# Designing a nanobody against EchA17

The target is the probable enoyl-CoA hydratase EchA17 from Actinomycetes.

Target sequence: MTNETSLAVLVENRGHVAVITINRPEARNAVNSAVADGLGIALEEADQNPEIRAIVLTGSGDRSFCAGADLKAIASGEGISPTDPAHQKWGFAGVVSHSISTPVIAAVNGTALGGGTEIVLASDLAIAAERATFGLPEVKRGLIAGAGGAFRIVDALPKKVGMEILLTGRAISATHAAELGLINRVVPDADVVDAAIELAEEIAANAPLAVQASKRLARGIFDGGVPSEDAQWAANTKEIISVFSSKDAQEGPRAFAEKRAPKWRAQ

Starting nanobody, numbered sequentially: QVQLVESGGGLVQSGDSLRLSCTASGRTVTGYLMGWYRQAPGKRRELVADITYKGNTNYADSVKGRFTISRDNTKDTVYLQMNSLKPEDTAVYYCNAFSARYFTAYWGKGTQVTVSS

A model of the two together, with the target as the first chain:
């Protein structure tokens, strides 16, 4: 089947469940501005729709859930957050700072690296394909996990494990992620979306107002924000500005593109 | 909201110099990556130069040694000094600001630079 115009994000409602799919498989579902706009709007519209009681978020194709920020898009001067000023508060991918009451289940169909892992951390639940991997490799590129990964990963995992992932940039397997509680469970690769929909339907069978109130309490959502994270986001902003301005932040991506070892200057 | 206004474009002869400026308003651009892109007719928009808040610069190979980017953070302004201009430098030049805080990009409306032979 040939799509005349492929949208970067697809939405399909199945009863009380919205299935949202990142649709750039040729780019390993990396986030550019089109993905950020599409995801942000899809999440907001699902949350505003009283018939939608749970959301499944997945990636198109059989390789990647989301490879993170589209570095080619950034190099061309494109943002990786929503383009509408009213939506910029939603943050990276339109997701990581987007406080909605409707539960979100990540159906992690493959690799979730960098910003891809940060999207999973922003989700309420996660089911992963056996082939899926998780990681925050930004330090290997002279960067940091600036979309919440740096402070959320150590809440989602035992402290030393979270620190190891963050400081080494090492990925972990879906099986190991499940053992440690980063995700709810692992299923065969072909079953991941169906398993996530089944979990979403279980949530949707419960009282929607009680589900949404329980999520808000558990996540600290208050008046459309998460005040308990305000200090962490402020510190995150200071660290991103410092690191992004460094010579190492220029060297890392360059060395990667040139297929050579980076030469760190600590500047 | 950040609004970017470019100025300094015009028609010049090959070998001449020109200085572009871009001033941000609406919000200070502390911590932003500021840059210049250009787009010639029928071509894709391409990076010319960018500069971090701390002053680290990056240049396209085609302009290295001829163009210099600088910024004055007290005025929220970025400059592009263009020396030894060539007809190939003819393009609309756009100012860009990338927020490291929000991962968003802002664009100016552009200023025309035309270099006659």

Every structure and binding outcome here comes from computation rather than experiment.

## Round 1

Problem: The binder's Tyr102, in CDR3, hydrogen-bonds through its backbone to target Ser81. True or false: Tyr102→Phe strengthens predicted binding.

Solution: False; predicted binding weakens, and the starting design remains the current lead. No reliable pose emerges. Phenylalanine lacks only the hydroxyl and could still make a backbone bond, so the contacts don't explain the loss.

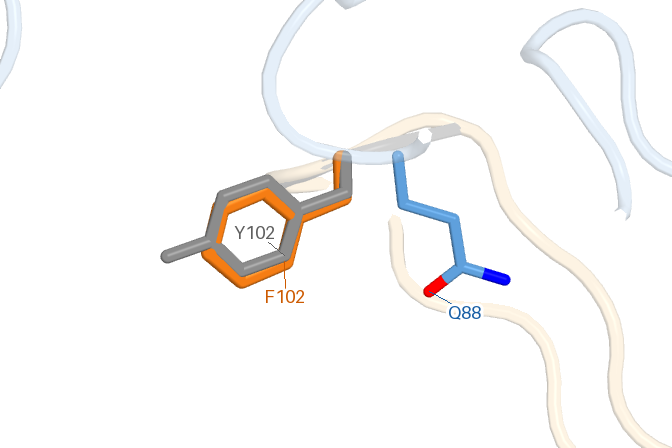
Tyr102→Phe near target Gln88, with the old side chain gray, the new one orange and target residues blue. Only one of the repeated predictions is pictured each time, with dashes for its possible hydrogen bonds; a bond that most other predictions lack is treated as absent in the text.

## Round 2

Problem: The binder's Lys54, in CDR2, rests against target Ser245. Characterise the predicted outcome of Lys54→Asn combined with Tyr102→Phe.

Solution: Impaired binding is predicted, with an uncertain pose. Tyr102→Phe is already unfavorable alone, so this says little about Asn54.

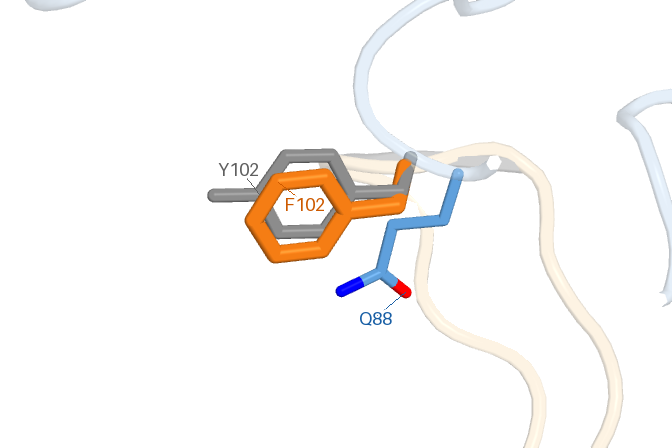
Tyr102→Phe beside target Gln88.

## Round 3

Problem: In CDR3, Phe98 touches target Phe244 and Thr104 touches target Gln88. Do Phe98→Arg and Thr104→Ser make a better binder?

Solution: No, predicted binding is about the same, and the lead stays. Arg98 hydrogen-bonds to the backbone of target Ile74, and Ser104's backbone bonds to target Ser81. The binder's Phe98 and Leu33 contacts with Phe244 disappear, so gains and losses may cancel.

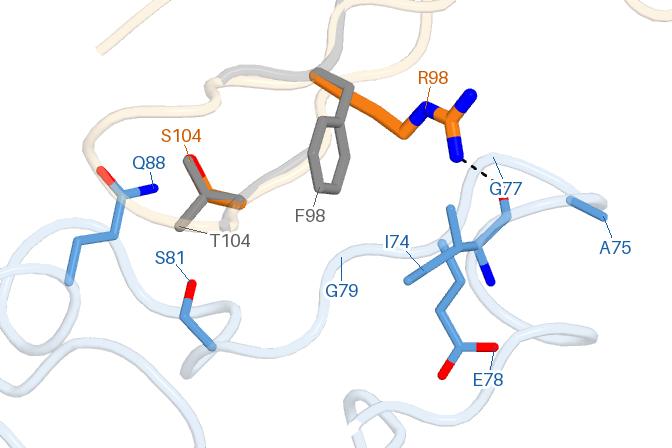
Phe98→Arg and Thr104→Ser with target Ile74, Gly77, Ser81 and Gln88.

## Round 4

Problem: Gly31, in CDR1, grazes target Ile241. CDR3's Phe103 nestles among target Ile80, Phe92, Gly146 and Ala147, making backbone bonds with Ile80 and Ser81. True or false: Gly31→Ser plus Phe103→His strengthens predicted binding.

Solution: False; predicted binding gets much weaker, with no dependable pose. Polar histidine probably suits this greasy pocket poorly, though Ser31 may contribute.

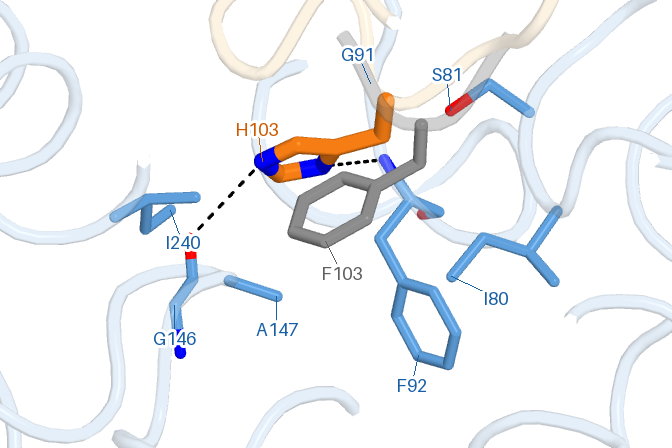
Phe103→His among target Ile80, Phe92, Gly146 and Ala147.

## Round 5

Problem: CDR2's Thr52 lies against target Ser245, and Thr104 against target Gln88. Characterise the predicted outcome of Thr52→Ser with Thr104→Pro.

Solution: Predicted binding is severely impaired, and the pose is unresolved. Proline may distort the backbone next to Phe103, but the loss of Thr52's methyl group could also matter.

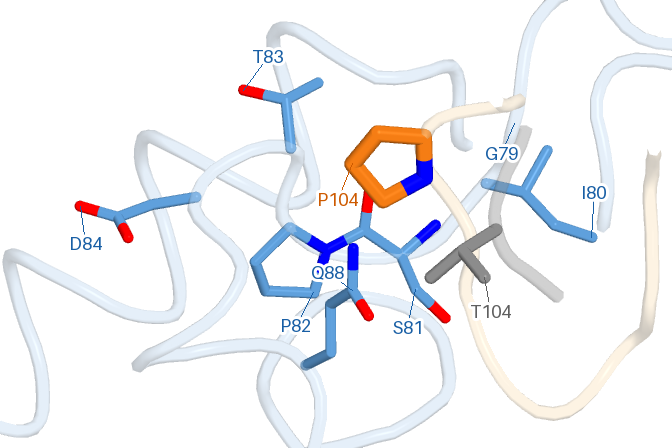
Thr104→Pro, overlaid on the earlier design's pose, near target Ser81 and Gln88.

## Round 6

Problem: Thr52 meets target Ser245, while Tyr102 bonds to target Ser81. Do Thr52→Val and Tyr102→Phe make a better binder?

Solution: No, a worse one is predicted, without a trustworthy pose. Each substitution removes a hydroxyl, but Phe102 alone could account for the decline.

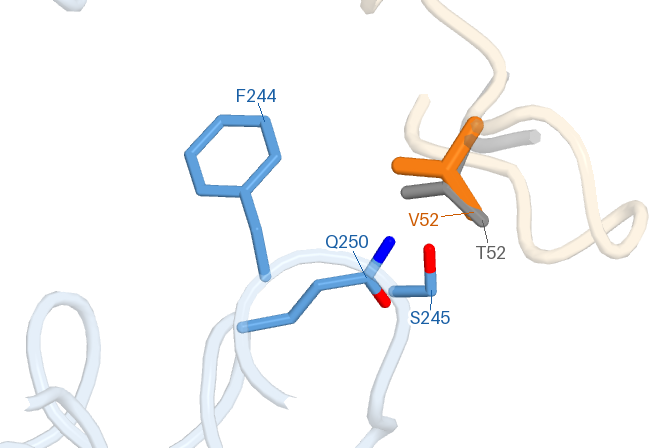
Thr52→Val near target Phe244, Ser245 and Gln250.

## Round 7

Problem: CDR3's Arg101 leans on target Thr237, and Phe103 fills the pocket by target Ile80. True or false: Arg101→Lys plus Phe103→Pro strengthens predicted binding.

Solution: False; predicted binding falls sharply, and the binder cannot be placed reliably. Lysine keeps the charge, whereas proline loses both the aromatic ring and the backbone NH, making it the likelier cause.

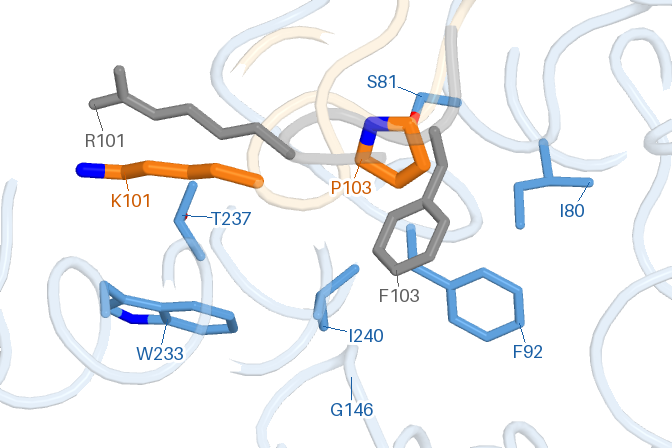
Phe103→Pro and Arg101→Lys with target Ile80, Phe92, Thr237 and Ile240.

## Round 8

Problem: CDR1's Thr30 has no consistent target contact, and Arg101 touches target Thr237. Characterise the predicted outcome of Thr30→Val with Arg101→Asp.

Solution: Improved binding is predicted, and this becomes the current lead. Val30 meets target Ile241, a hydrophobic match, and Asp101 hydrogen-bonds to Thr237. The binder's Tyr32 now reaches target Ile240 and Phe244, while its Leu33, Phe98 and Ala100 leave Phe244. Either substitution could drive the gain.

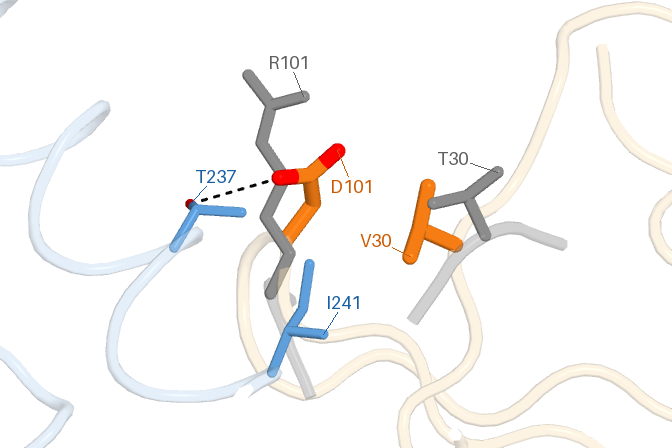
Arg101→Asp and Thr30→Val with target Thr237 and Ile241.

## Round 9

Problem: Val30 touches target Ile241, and Phe103 now contacts target Ile80, Gly146, Ala147, Ile240 and Phe244. Do Val30→Phe and Phe103→Tyr make a better binder?

Solution: No, predicted binding is weaker. Phe30 keeps Ile241, while Tyr103 bonds to Gly146's backbone and trades Phe244 for target Phe92. Burying a hydroxyl may cost more than the bond repays, or Phe30 may be too bulky.

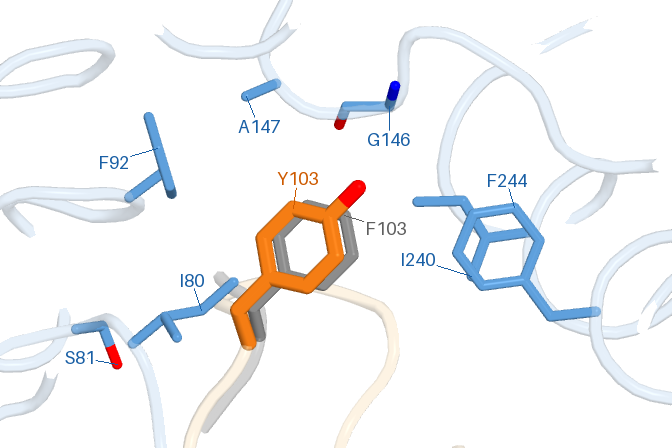
Phe103→Tyr among target Ile80, Phe92, Gly146 and Phe244.

## Round 10

Problem: CDR1's Tyr32 covers target Ile240 and Phe244. Tyr102 bonds to target Ser81 and lies along Gln88, Lys89 and Gly91. True or false: Tyr32→Asp plus Tyr102→Leu strengthens predicted binding.

Solution: False; predicted binding drops steeply, leaving no convincing pose. Losing both rings and placing a charge beside a hydrophobic patch are plausible causes.

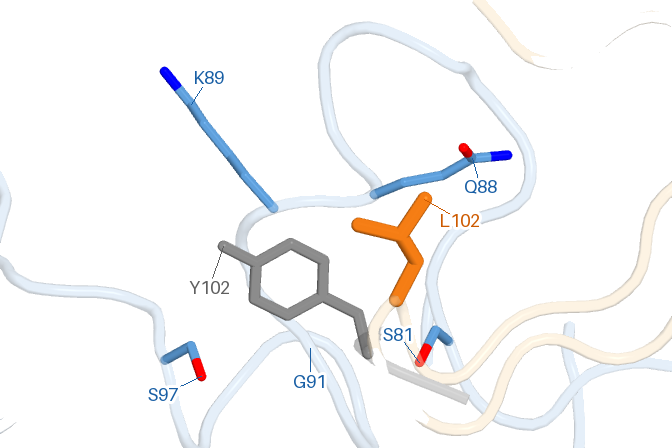
Tyr102→Leu, overlaid on the earlier design's pose, near target Ser81, Gln88 and Lys89.

## Round 11

Problem: CDR2's Thr52 and Asn56 both hydrogen-bond to the backbone of target Ser245. Characterise the predicted outcome of Thr52→Gln with Asn56→His.

Solution: Greatly impaired binding is predicted. Gln52 bonds to target Phe244's backbone instead, and His56 touches target Lys247 and Gln250. Both Ser245 bonds vanish, as does a third from the binder's Tyr53, and its Tyr32 leaves the hydrophobic patch. The larger side chains probably disturb a close fit.

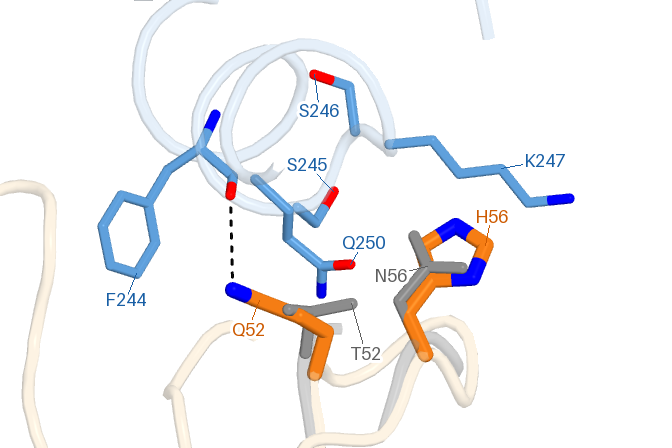
Asn56→His and Thr52→Gln with target Phe244, Ser245, Lys247 and Gln250.

## Round 12

Problem: Phe98 now sits against target Ile74, Gly77 and Glu78. Does Phe98→Arg make a better binder?

Solution: Yes, by prediction it does, and it becomes the current lead, retaining Val30 and Asp101. Arg98 still touches Ile74 and Gly77 and adds a hydrogen bond to Ile74's backbone, which phenylalanine's ring cannot offer. This probably helps, although the binder's Tyr32 loses its hydrophobic contacts.

Round 3 differed in also carrying Ser104, and in starting from a design whose Phe98 still touched target Phe244.

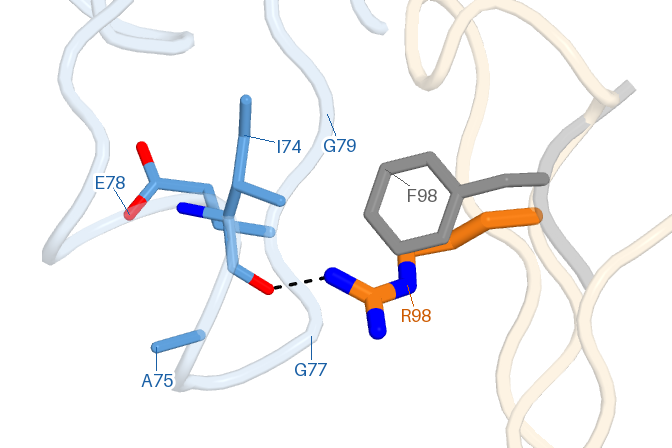
Phe98→Arg beside target Ile74, Gly77 and Glu78.

## Round 13

Problem: CDR2's Tyr53 only brushes target Ser245. Phe103 makes backbone bonds with target Ile80 and Ser81 and contacts Gly91, Phe92 and Ala147. True or false: Tyr53→Gln plus Phe103→Pro strengthens predicted binding.

Solution: False; predicted binding is far weaker, and the pose is uncertain. As in round 7, proline probably empties the pocket and disrupts backbone pairing, though it is never tested alone.

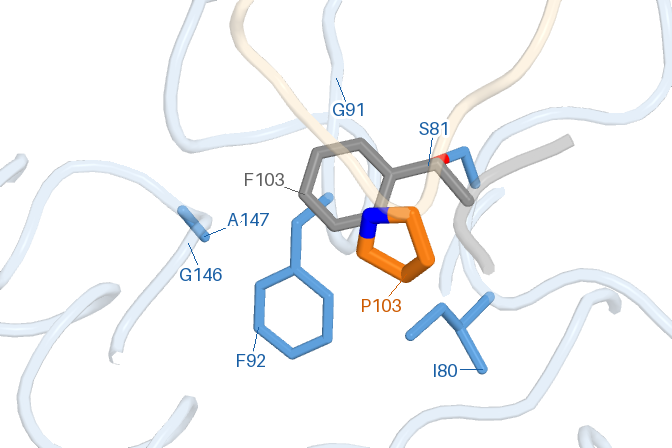
Phe103→Pro among target Ile80, Ser81, Phe92 and Ala147.

## Round 14

Problem: Gly31 skims target Ile241, while Lys54 touches target Ser245 and bonds to Ser242's backbone. Characterise the predicted outcome of Gly31→Phe with Lys54→Asn.

Solution: Predicted binding improves, and both substitutions join the current lead. Phe31 finds no lasting contact, and Asn54 keeps only Ser245. The benefit may be indirect: the binder's Val30 and Tyr53 regain target Ile241, and its Tyr32 regains target Phe244. Which substitution is responsible remains unclear.

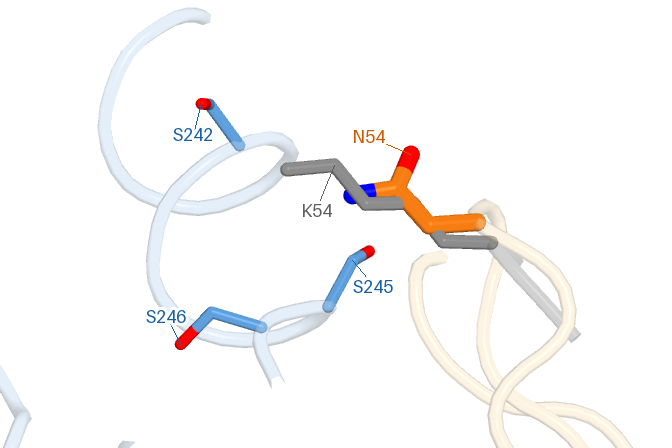
Lys54→Asn near target Ser242, Ser245 and Ser246.

## Round 15

Problem: Asn56 bonds to target Ser245's backbone and touches target Lys247. Does Asn56→Arg make a better binder?

Solution: No, the prediction is a worse one. Arg56 keeps the bond but brings its positive charge close to Lys247, so repulsion is a likely cause. The binder's Thr52 also loses its Ser245 bond.

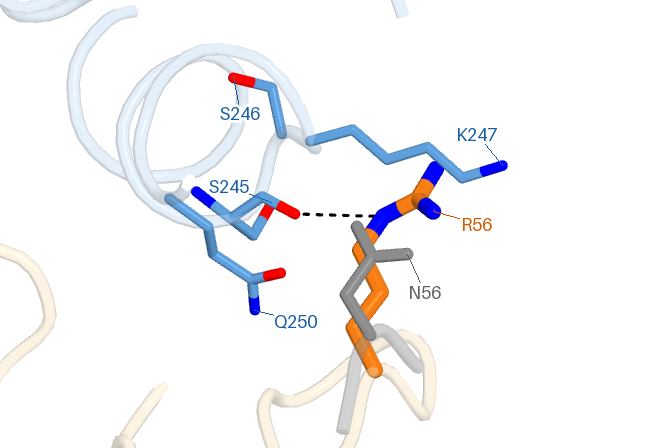
Asn56→Arg beside target Ser245, Ser246 and Lys247.

## Round 16

Problem: Asp101 hydrogen-bonds to target Thr237, and Thr104 touches target Gln88. True or false: Asp101→Arg plus Thr104→Pro strengthens predicted binding.

Solution: False; predicted binding is much weaker. Arg101 holds no stable contact, and Pro104 shifts to target Ser81. The lost Thr237 bond and a stiffened loop may both contribute.

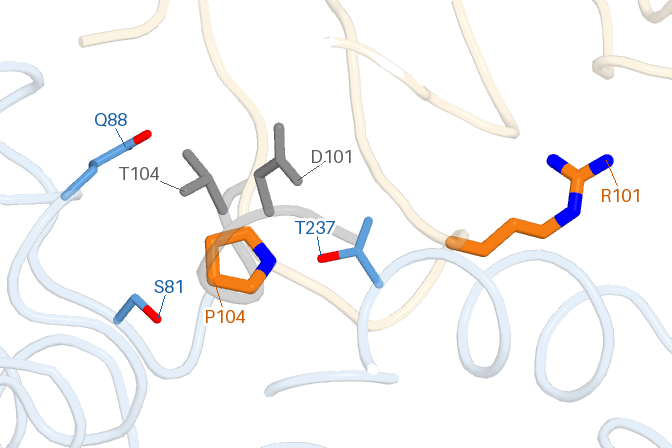
Thr104→Pro and Asp101→Arg with target Ser81, Gln88 and Thr237.

## What the target wants

The best design is the lead from round 14, carrying Thr30→Val, Gly31→Phe, Lys54→Asn, Phe98→Arg and Arg101→Asp. It is predicted to bind far better than the start, with a confidently modelled interface.

Final sequence: QVQLVESGGGLVQSGDSLRLSCTASGRTVVFYLMGWYRQAPGKRRELVADITYNGNTNYADSVKGRFTISRDNTKDTVYLQMNSLKPEDTAVYYCNARSADYFTAYWGKGTQVTVSS

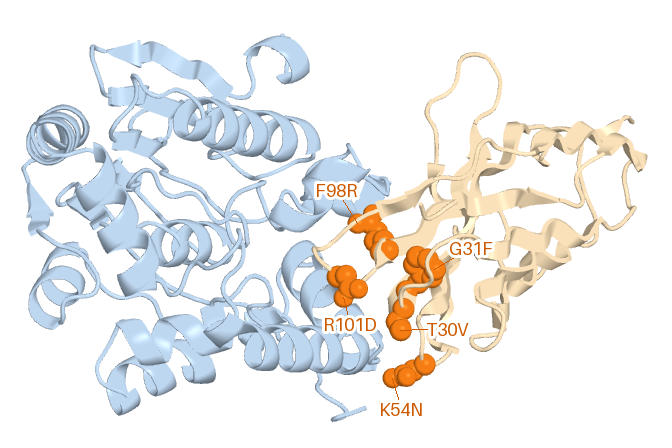
The final complex, with the target pale blue, the binder pale orange and side chains that differ from the start as orange spheres.

In CDR3, the predictions favor Phe103 in the hydrophobic pocket around target Ile80, Gly146 and Ala147, with Tyr102 beside it and both backbones bonding to target Ser81. They also favor hydrogen-bonding side chains on this loop: Arg98 for target Ile74's backbone and Asp101 for target Thr237. The binder's Tyr37 and Asn96, never varied, add bonds to target Gly77's backbone.

The target's Ile240, Ile241 and Phe244 appear to want hydrophobic cover, supplied by the binder's Val30, Tyr32 and Tyr53. Target Ser245 suits compact polar partners, here Thr52, Asn54 and Asn56.

The predictions argue against Phe102 and against a positive charge at binder position 56. On evidence from paired substitutions, they also discourage proline at 103 or 104, polar rings at 103, a charge at 32 and larger side chains at 52 and 56.